# Shaping an antibody against an AlpA family regulator

The target is an AlpA family transcriptional regulator from Gammaproteobacteria: MQEHNIAQLPGKVLRLQEVLDLLSISKSYHFAKLDKNSKQYDPTYPKPISLGERSVRYIEQEVIDWINARKEERNAS

The starting antibody Fv, numbered sequentially along each chain, is: VH: QVQLVQSGAEVKKPGSSVKVSCKASGGTLSIPPISWVRQAPGQGLEYLGWIVLNSGETKYNEKFKGRVTITADKSTSTAYMELSSLRSEDTAVYYCARIYFLGGGAGSIDYWGQGTMVTVSS VL: DVVMTQSPLSLPVTLGQPASISCRSSQSLLHSDGNTLLYWFQQRPGQSPRRLIYKASNRASGVPDRFSGSGSGTDFTLKISRVEAEDVGVYYCMQSIEFPPTFGQGTKLEIK

Predicted starting complex, target first:
Amino acid sequence: MQEHNIAQLPGKVLRLQEVLDLLSISKSYHFAKLDKNSKQYDPTYPKPISLGERSVRYIEQEVIDWINARKEERNAS
Amino acid sequence: QVQLVQSGAEVKKPGSSVKVSCKASGGTLSIPPISWVRQAPGQGLEYLGWIVLNSGETKYNEKFKGRVTITADKSTSTAYMELSSLRSEDTAVYYCARIYFLGGGAGSIDYWGQGTMVTVSS
Amino acid sequence: DVVMTQSPLSLPVTLGQPASISCRSSQSLLHSDGNTLLYWFQQRPGQSPRRLIYKASNRASGVPDRFSGSGSGTDFTLKISRVEAEDVGVYYCMQSIEFPPTFGQGTKLEIK
């Protein structure tokens, strides 16, 4: 049976530091993007998922999708 | 490459509601945020609000609070704008437009749909 | 809301001559990230708006180089170096420093 009939797993997940490294950003920049009260807030920025009380992860594909959207704005007419 | 295609023109009576659709196609694999802007005949542009299609998060211009509802269907890449308690002053072309949240701020607009004329008359 | 004021509201121009449109905001459009959140749109007769300039001075893809944007803080200018017949329409500036984004009143460019 192919996985088509079962909910898809999210694929690779990243720890916070891996997101920071992938995007070459600071921790403060990252959290400013997530904070609705920040002037830097971005409602499209990838939100974390919880795997437990101290286990927060990010879906790699969502991070990649976010940076690809930046590339598309550069190319938009 | 990016296209935003809106539903057809509507004629409505005062006090009723209208729901306009906006289907996004082309562009990247990610579903873009969609905003709604209107233009009364012979007038300028007025921002209504936005939705992030993936999360369903919305934000509304306070001027329209309680009368405008923006929703989305991720599976069809379609956003909807519903305006209730229609008045003759709501007669306008309603545009959907793609936005980006780049460089901070309230989001920039780059692509516009073809517009949907909504006429409110008794 | 941030108030955007355009001048002139009506701009008759001879073909081949330059045109200049001014836009002034009620507060600075400079964001703390260094970007100036000012945009220009063109709306040709019977058409949807299209983006011309983003972040004050950057031409959008496919926009002819006769269009340029300049300015900072609260004062901005859109220039067309040589007006062509296809440039007829209404031009709007927009700010995105604060929600809701707001537009200038529009400048109607006509060939005289």

All structures and binding effects described here come from computation, not from measurement.

## The second loop of each chain

Is the light-chain Ser61→Tyr variant a poorer binder than the starting design? Yes, it is predicted to be far poorer. Ser61, in CDR-L2, rests against target Ser77, and its backbone hydrogen-bonds to that of target Ala76. With tyrosine, the complex cannot be modelled reliably, perhaps because a bulky ring does not fit beside the end of the target chain. The starting design remains the parent sequence, the best so far, on which the next round builds.

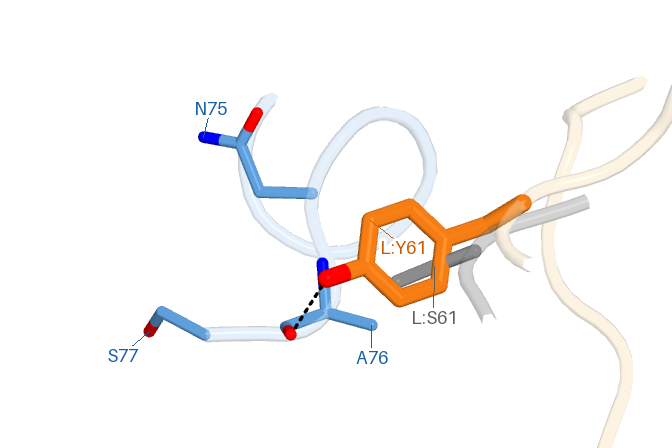
Light-chain Ser61→Tyr beside target Asn75, Ala76 and Ser77, with the old side chain gray, the new one orange and target residues blue. Each close-up shows one of several predicted models, with close polar atoms joined by dashes; some don't hold up in repeat predictions, and the text doesn't count them.

Should you expect heavy-chain Asn54→Arg to boost binding? No, expect about the same affinity. This CDR-H2 asparagine has no consistent contact with the target, whereas arginine reaches target Glu62 and forms a salt bridge. The attraction may only just repay the cost of ordering a long side chain and drawing charges out of water. Asn54 stays.

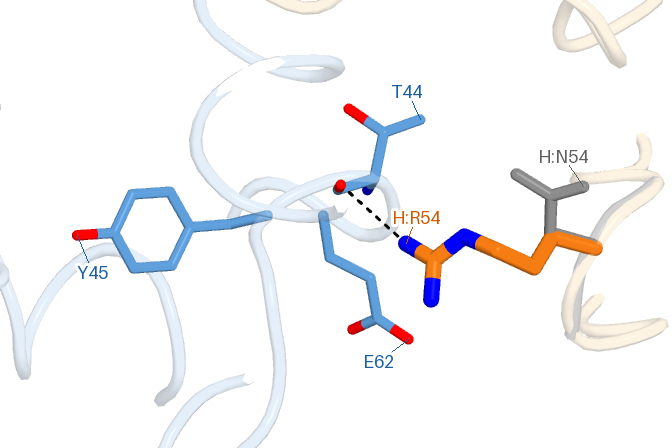
Heavy-chain Asn54→Arg with target Thr44, Tyr45 and Glu62.

## The target helix around Glu72

Is heavy-chain Thr28→His a gain-of-affinity substitution? No, predicted affinity is essentially unchanged. Thr28, in CDR-H1, hydrogen-bonds to target Glu72. Histidine bonds to that glutamate through its backbone and lies against both it and target Asn68, while the backbone bond from heavy-chain Phe101 to target Arg70 disappears. Gains and losses may cancel, and the parent sequence stands.

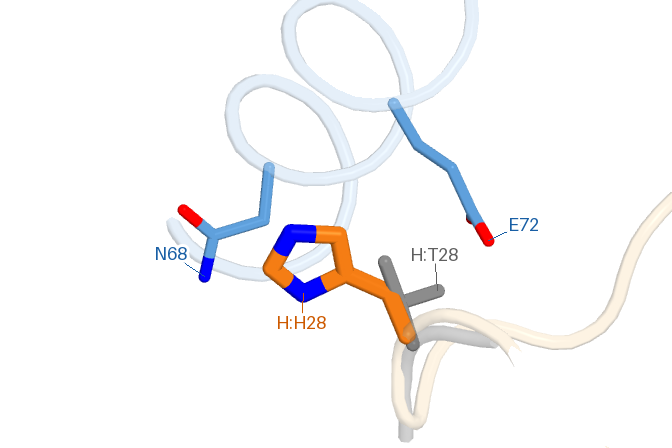
Heavy-chain Thr28→His with target Asn68 and Glu72.

Is the heavy-chain Asp110→Glu variant a poorer binder than the parent sequence? No, it is modelled as roughly equivalent. Either acid at this CDR-H3 position touches target Ala76, so the extra length finds no new partner. Elsewhere, light-chain His31 meets target Gln40, and heavy-chain Phe101 loses its backbone bond to target Arg70. The substitution is not kept.

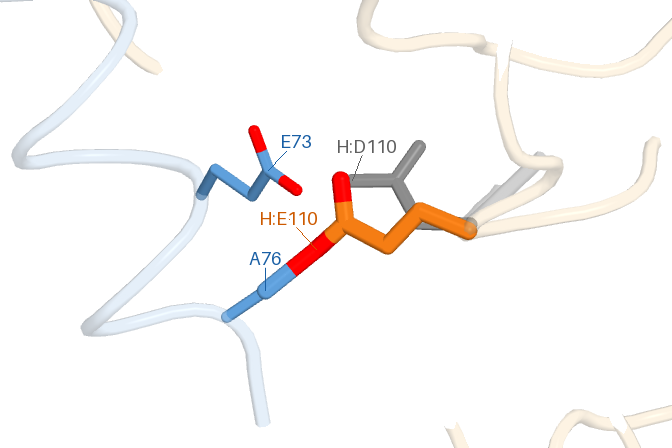
Heavy-chain Asp110→Glu with target Glu73 and Ala76.

Should you expect heavy-chain Asp110→Tyr to boost binding? Yes, a large boost is predicted. Where aspartate touches only target Ala76, tyrosine lies across target Glu72, Glu73 and Ala76 and hydrogen-bonds to Glu72. It plausibly helps both by covering the helix and by removing a negative charge near the glutamates.

Heavy-chain Val2 also meets target Glu72, heavy-chain Thr28 bonds to the backbone of target Asn68, and light-chain His31 touches target Gln40, although heavy-chain Leu102 leaves target Glu73. This variant becomes the parent sequence.

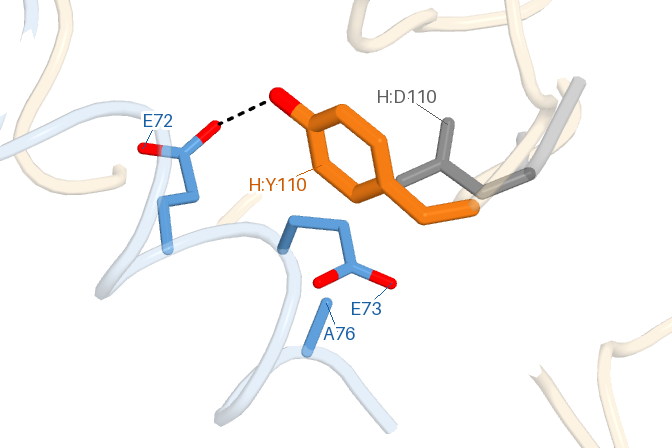
Heavy-chain Asp110→Tyr with target Glu72, Glu73 and Ala76.

## The target loop from Tyr41 to Thr44

Is heavy-chain Glu57→Ile a gain-of-affinity substitution? No, it sharply reduces predicted affinity. Glu57, in CDR-H2, hydrogen-bonds to target Tyr41, which an isoleucine side chain cannot do. That loss is a possible cause, but the variant has no dependable modelled placement from which to judge. Glu57 is retained.

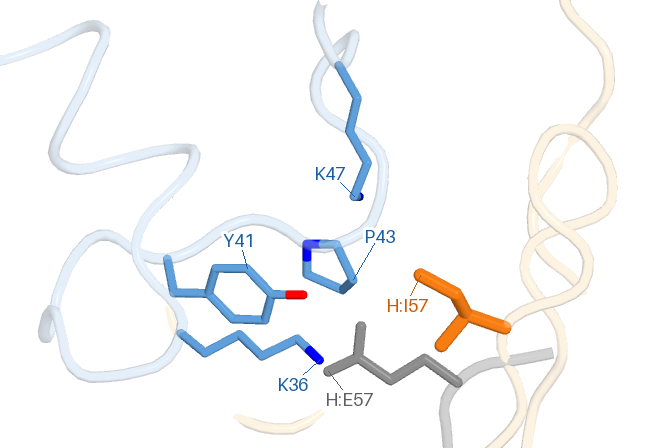
Heavy-chain Glu57→Ile with target Lys36, Tyr41, Pro43 and Lys47.

Is the heavy-chain Pro33→Asn variant a poorer binder than the parent sequence? Yes, it is predicted to be poorer. Pro33, in CDR-H1, sits against target Thr44, which asparagine only grazes. Proline's compact nonpolar ring probably fits better and may also stiffen the antibody loop. It stays.

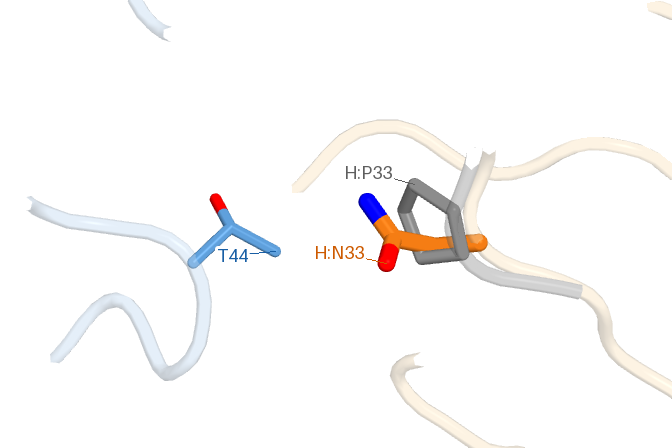
Heavy-chain Pro33→Asn with target Thr44.

Should you expect heavy-chain Glu57→Trp to boost binding? No, expect a steep decline. Tryptophan removes the glutamate that bonds to target Tyr41, and again no trustworthy arrangement of the complex emerges. Since branched and aromatic replacements both fare badly, this site seems to favor a polar hydrogen-bond acceptor over hydrophobic bulk. The parent sequence is unchanged.

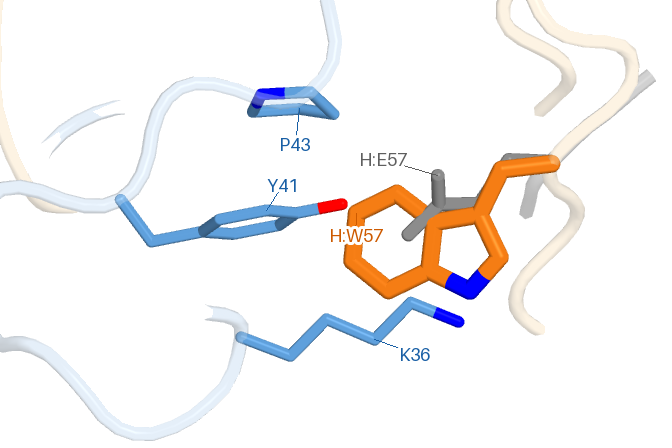
Heavy-chain Glu57→Trp with target Lys36, Tyr41 and Pro43.

## Heavy-chain contacts across helix and loop

Is heavy-chain Tyr110→Ile a gain-of-affinity substitution? No, computed affinity falls. Isoleucine still touches target Glu73 and Ala76 but gives up the contact and hydrogen bond with target Glu72. Heavy-chain Tyr100 picks up Glu72, yet light-chain Arg51 loses its salt bridge and hydrogen bond to target Glu73, and heavy-chain Gly104 loses its backbone bond to target Lys39. Being uncharged is apparently not enough to match Tyr110, which stays.

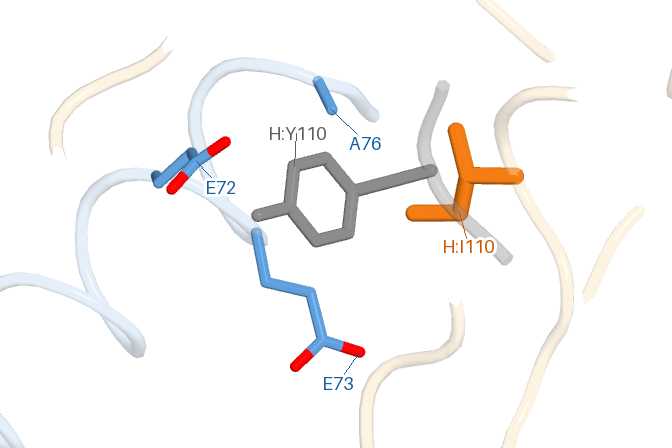
Heavy-chain Tyr110→Ile with target Glu72, Glu73 and Ala76.

Is the heavy-chain Thr28→Ser variant a poorer binder than the parent sequence? No, the two are predicted to bind about equally. Serine keeps the bond from its backbone to target Glu72 but lacks threonine's side-chain bonds to Glu72 and the backbone of target Asn68. Those bonds therefore appear to contribute little. Thr28 is carried forward.

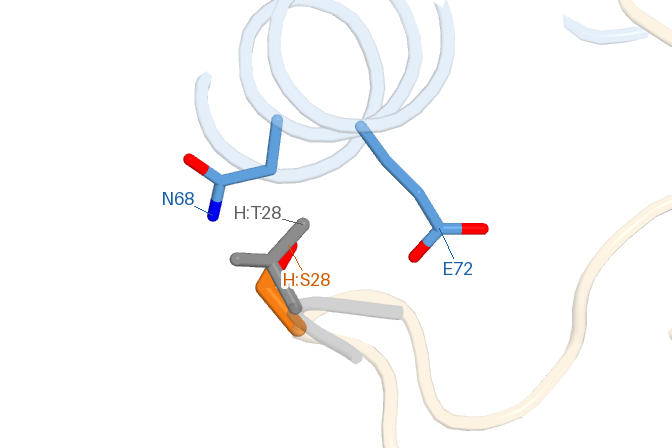
Heavy-chain Thr28→Ser with target Asn68 and Glu72.

Should you expect heavy-chain Trp50→Val to boost binding? No, expect a large drop. The broad ring of Trp50, in CDR-H2, lies against target Pro43, while valine seems too short to maintain any target contact. Heavy-chain Phe101 also leaves target Asp42, and hydrogen bonds vanish between the heavy-chain Thr28 backbone and target Glu72, and between light-chain His31 and target Lys39. Tryptophan may thus steady the wider interface, and it remains.

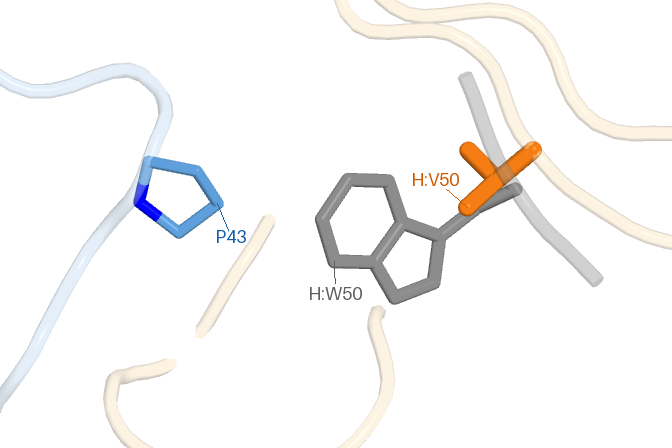
Heavy-chain Trp50→Val with target Pro43.

Is heavy-chain Tyr110→Arg a gain-of-affinity substitution? No, it lowers predicted affinity. A positive charge looks suited to target Glu72 and Glu73, but arginine engages neither, instead touching target Ala76 and bonding to its backbone. The antibody shifts, gaining a salt bridge from heavy-chain Glu57 to target Lys47 while losing contacts from heavy-chain Val2 and Thr28 to the helix. Tyrosine's fit seems to matter more than opposite charge, and Tyr110 is kept.

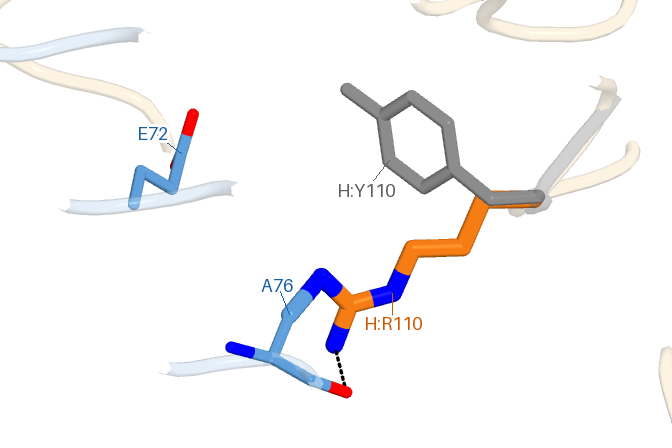
Heavy-chain Tyr110→Arg with target Glu72 and Ala76, the old binder superimposed on the new pose.

Is the heavy-chain Phe101→Ser variant a poorer binder than the parent sequence? Yes, it is modelled as poorer. Phe101, in CDR-H3, covers target Asp42, Pro43 and Thr44 while its backbone bonds to target Arg70, linking loop and helix. Serine merely brushes Asp42 and Arg70, and heavy-chain Thr28 and Leu29 lose helix contacts too. A small polar group probably cannot fill the ring's space, so Phe101 stays.

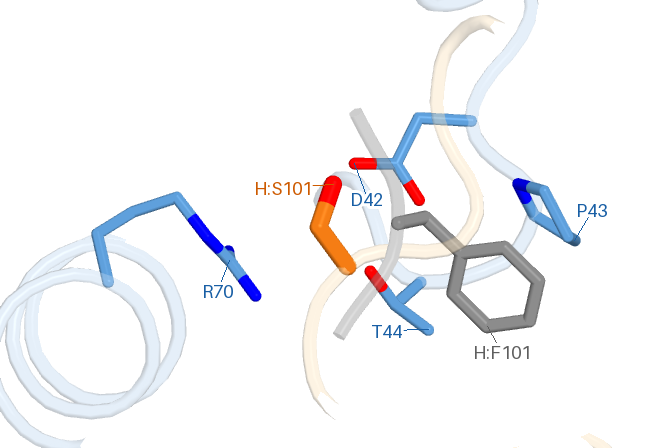
Heavy-chain Phe101→Ser with target Asp42, Pro43, Thr44 and Arg70.

Should you expect heavy-chain Val52→Leu to boost binding? No, expect much weaker binding. Both residues touch target Pro43 and Thr44 from CDR-H2, but with leucine, heavy-chain Pro33 loses contact with Thr44. The longer side chain may crowd a snug site, though the contacts do not fully explain so large a decline. Val52 is retained.

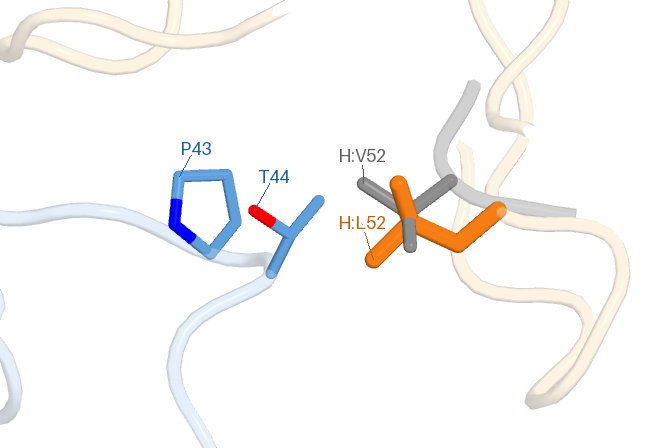
Heavy-chain Val52→Leu with target Pro43 and Thr44.

Is heavy-chain Tyr100→Ile a gain-of-affinity substitution? Yes, predicted affinity improves. Tyr100, in CDR-H3, touches target Arg70 and Glu73 and hydrogen-bonds to Arg70. Isoleucine gives up the bond but still touches both and adds target Ala69. A compact hydrophobic group may fit better against the alanine and the carbon stems of its charged neighbors. The parent sequence for the next round carries both Ile100 and Tyr110.

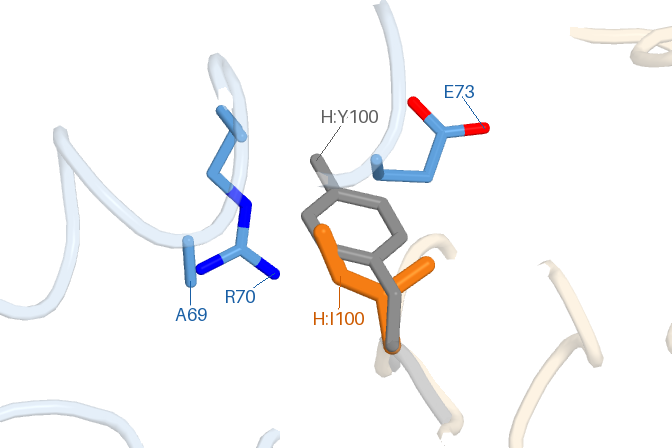
Heavy-chain Tyr100→Ile with target Ala69, Arg70 and Glu73.

Is the heavy-chain Thr28→Tyr variant a poorer binder than the parent sequence? No, its computed binding is about the same. Tyrosine preserves threonine's contact with target Asn68 and backbone bond to target Glu72. It also lies against target Lys71 and Glu72 and hydrogen-bonds to target Asn75. The added contacts bring no clear benefit, suggesting a tolerant position, and Thr28 stays.

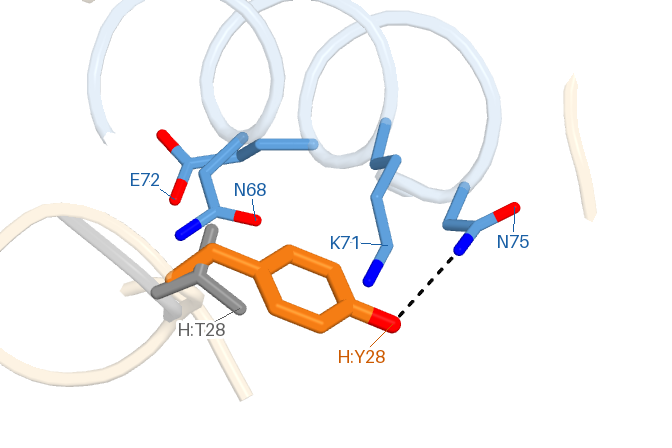
Heavy-chain Thr28→Tyr with target Asn68, Lys71, Glu72 and Asn75.

Should you expect heavy-chain Phe101→Gln to boost binding? No, expect a severe decline. Glutamine loses the ring's contacts with target Asp42, Pro43 and Thr44, and its backbone bonds to target Glu73 instead of Arg70. The antibody repositions, with heavy-chain Leu102 moving onto target Pro43 and Thr44 while heavy-chain Val2, Thr28 and Ile100 lose helix contacts. As with serine, a polar side chain seems unable to replace the ring, and the substitution is dropped.

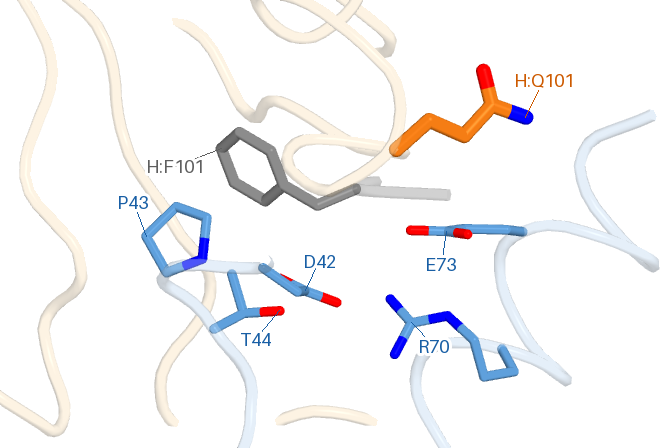
Heavy-chain Phe101→Gln with target Asp42, Pro43, Thr44, Arg70 and Glu73.

## The whole interface

The best design carries heavy-chain Asp110→Tyr and Tyr100→Ile and is predicted to bind far better than the start, with a confidently modelled interface.

Its sequence is: VH: QVQLVQSGAEVKKPGSSVKVSCKASGGTLSIPPISWVRQAPGQGLEYLGWIVLNSGETKYNEKFKGRVTITADKSTSTAYMELSSLRSEDTAVYYCARIIFLGGGAGSIYYWGQGTMVTVSS VL: DVVMTQSPLSLPVTLGQPASISCRSSQSLLHSDGNTLLYWFQQRPGQSPRRLIYKASNRASGVPDRFSGSGSGTDFTLKISRVEAEDVGVYYCMQSIEFPPTFGQGTKLEIK

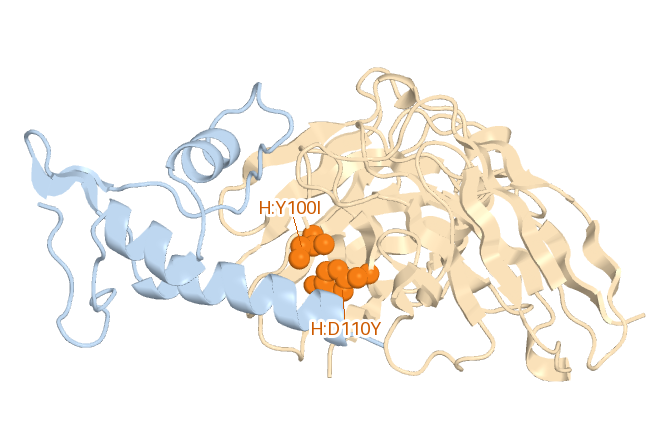
The final complex, with the target pale blue, the binder pale orange and the side chains that differ from the start as orange spheres.

Along the target helix, the predictions favor uncharged, well-fitting side chains at heavy-chain positions 100 and 110. Ile100 sits against target Ala69, Arg70 and Glu73. Tyr110 spans target Glu72, Glu73 and Ala76, a reach that the acids, isoleucine and arginine do not match. Salt bridges from heavy-chain Arg98 to target Glu72 and from light-chain Arg51 to target Glu73 accompany them, although no round substitutes either arginine.

At the target loop, the predictions favor a close nonpolar fit around Pro43 and Thr44, supplied by aromatic heavy-chain Trp50 and Phe101 and compact heavy-chain Pro33 and Val52. They also favor heavy-chain Glu57 as a hydrogen-bond partner for target Tyr41, and the small light-chain Ser61 beside target Ser77.

The predictions argue against shrinking those aromatic side chains or making them polar, lengthening heavy-chain Val52, replacing heavy-chain Glu57 with a hydrophobic residue, or putting a bulky ring at light-chain position 61. Extra contacts at heavy-chain positions 28 and 54 leave computed affinity about where it is, so a new contact alone is no reason to expect tighter binding.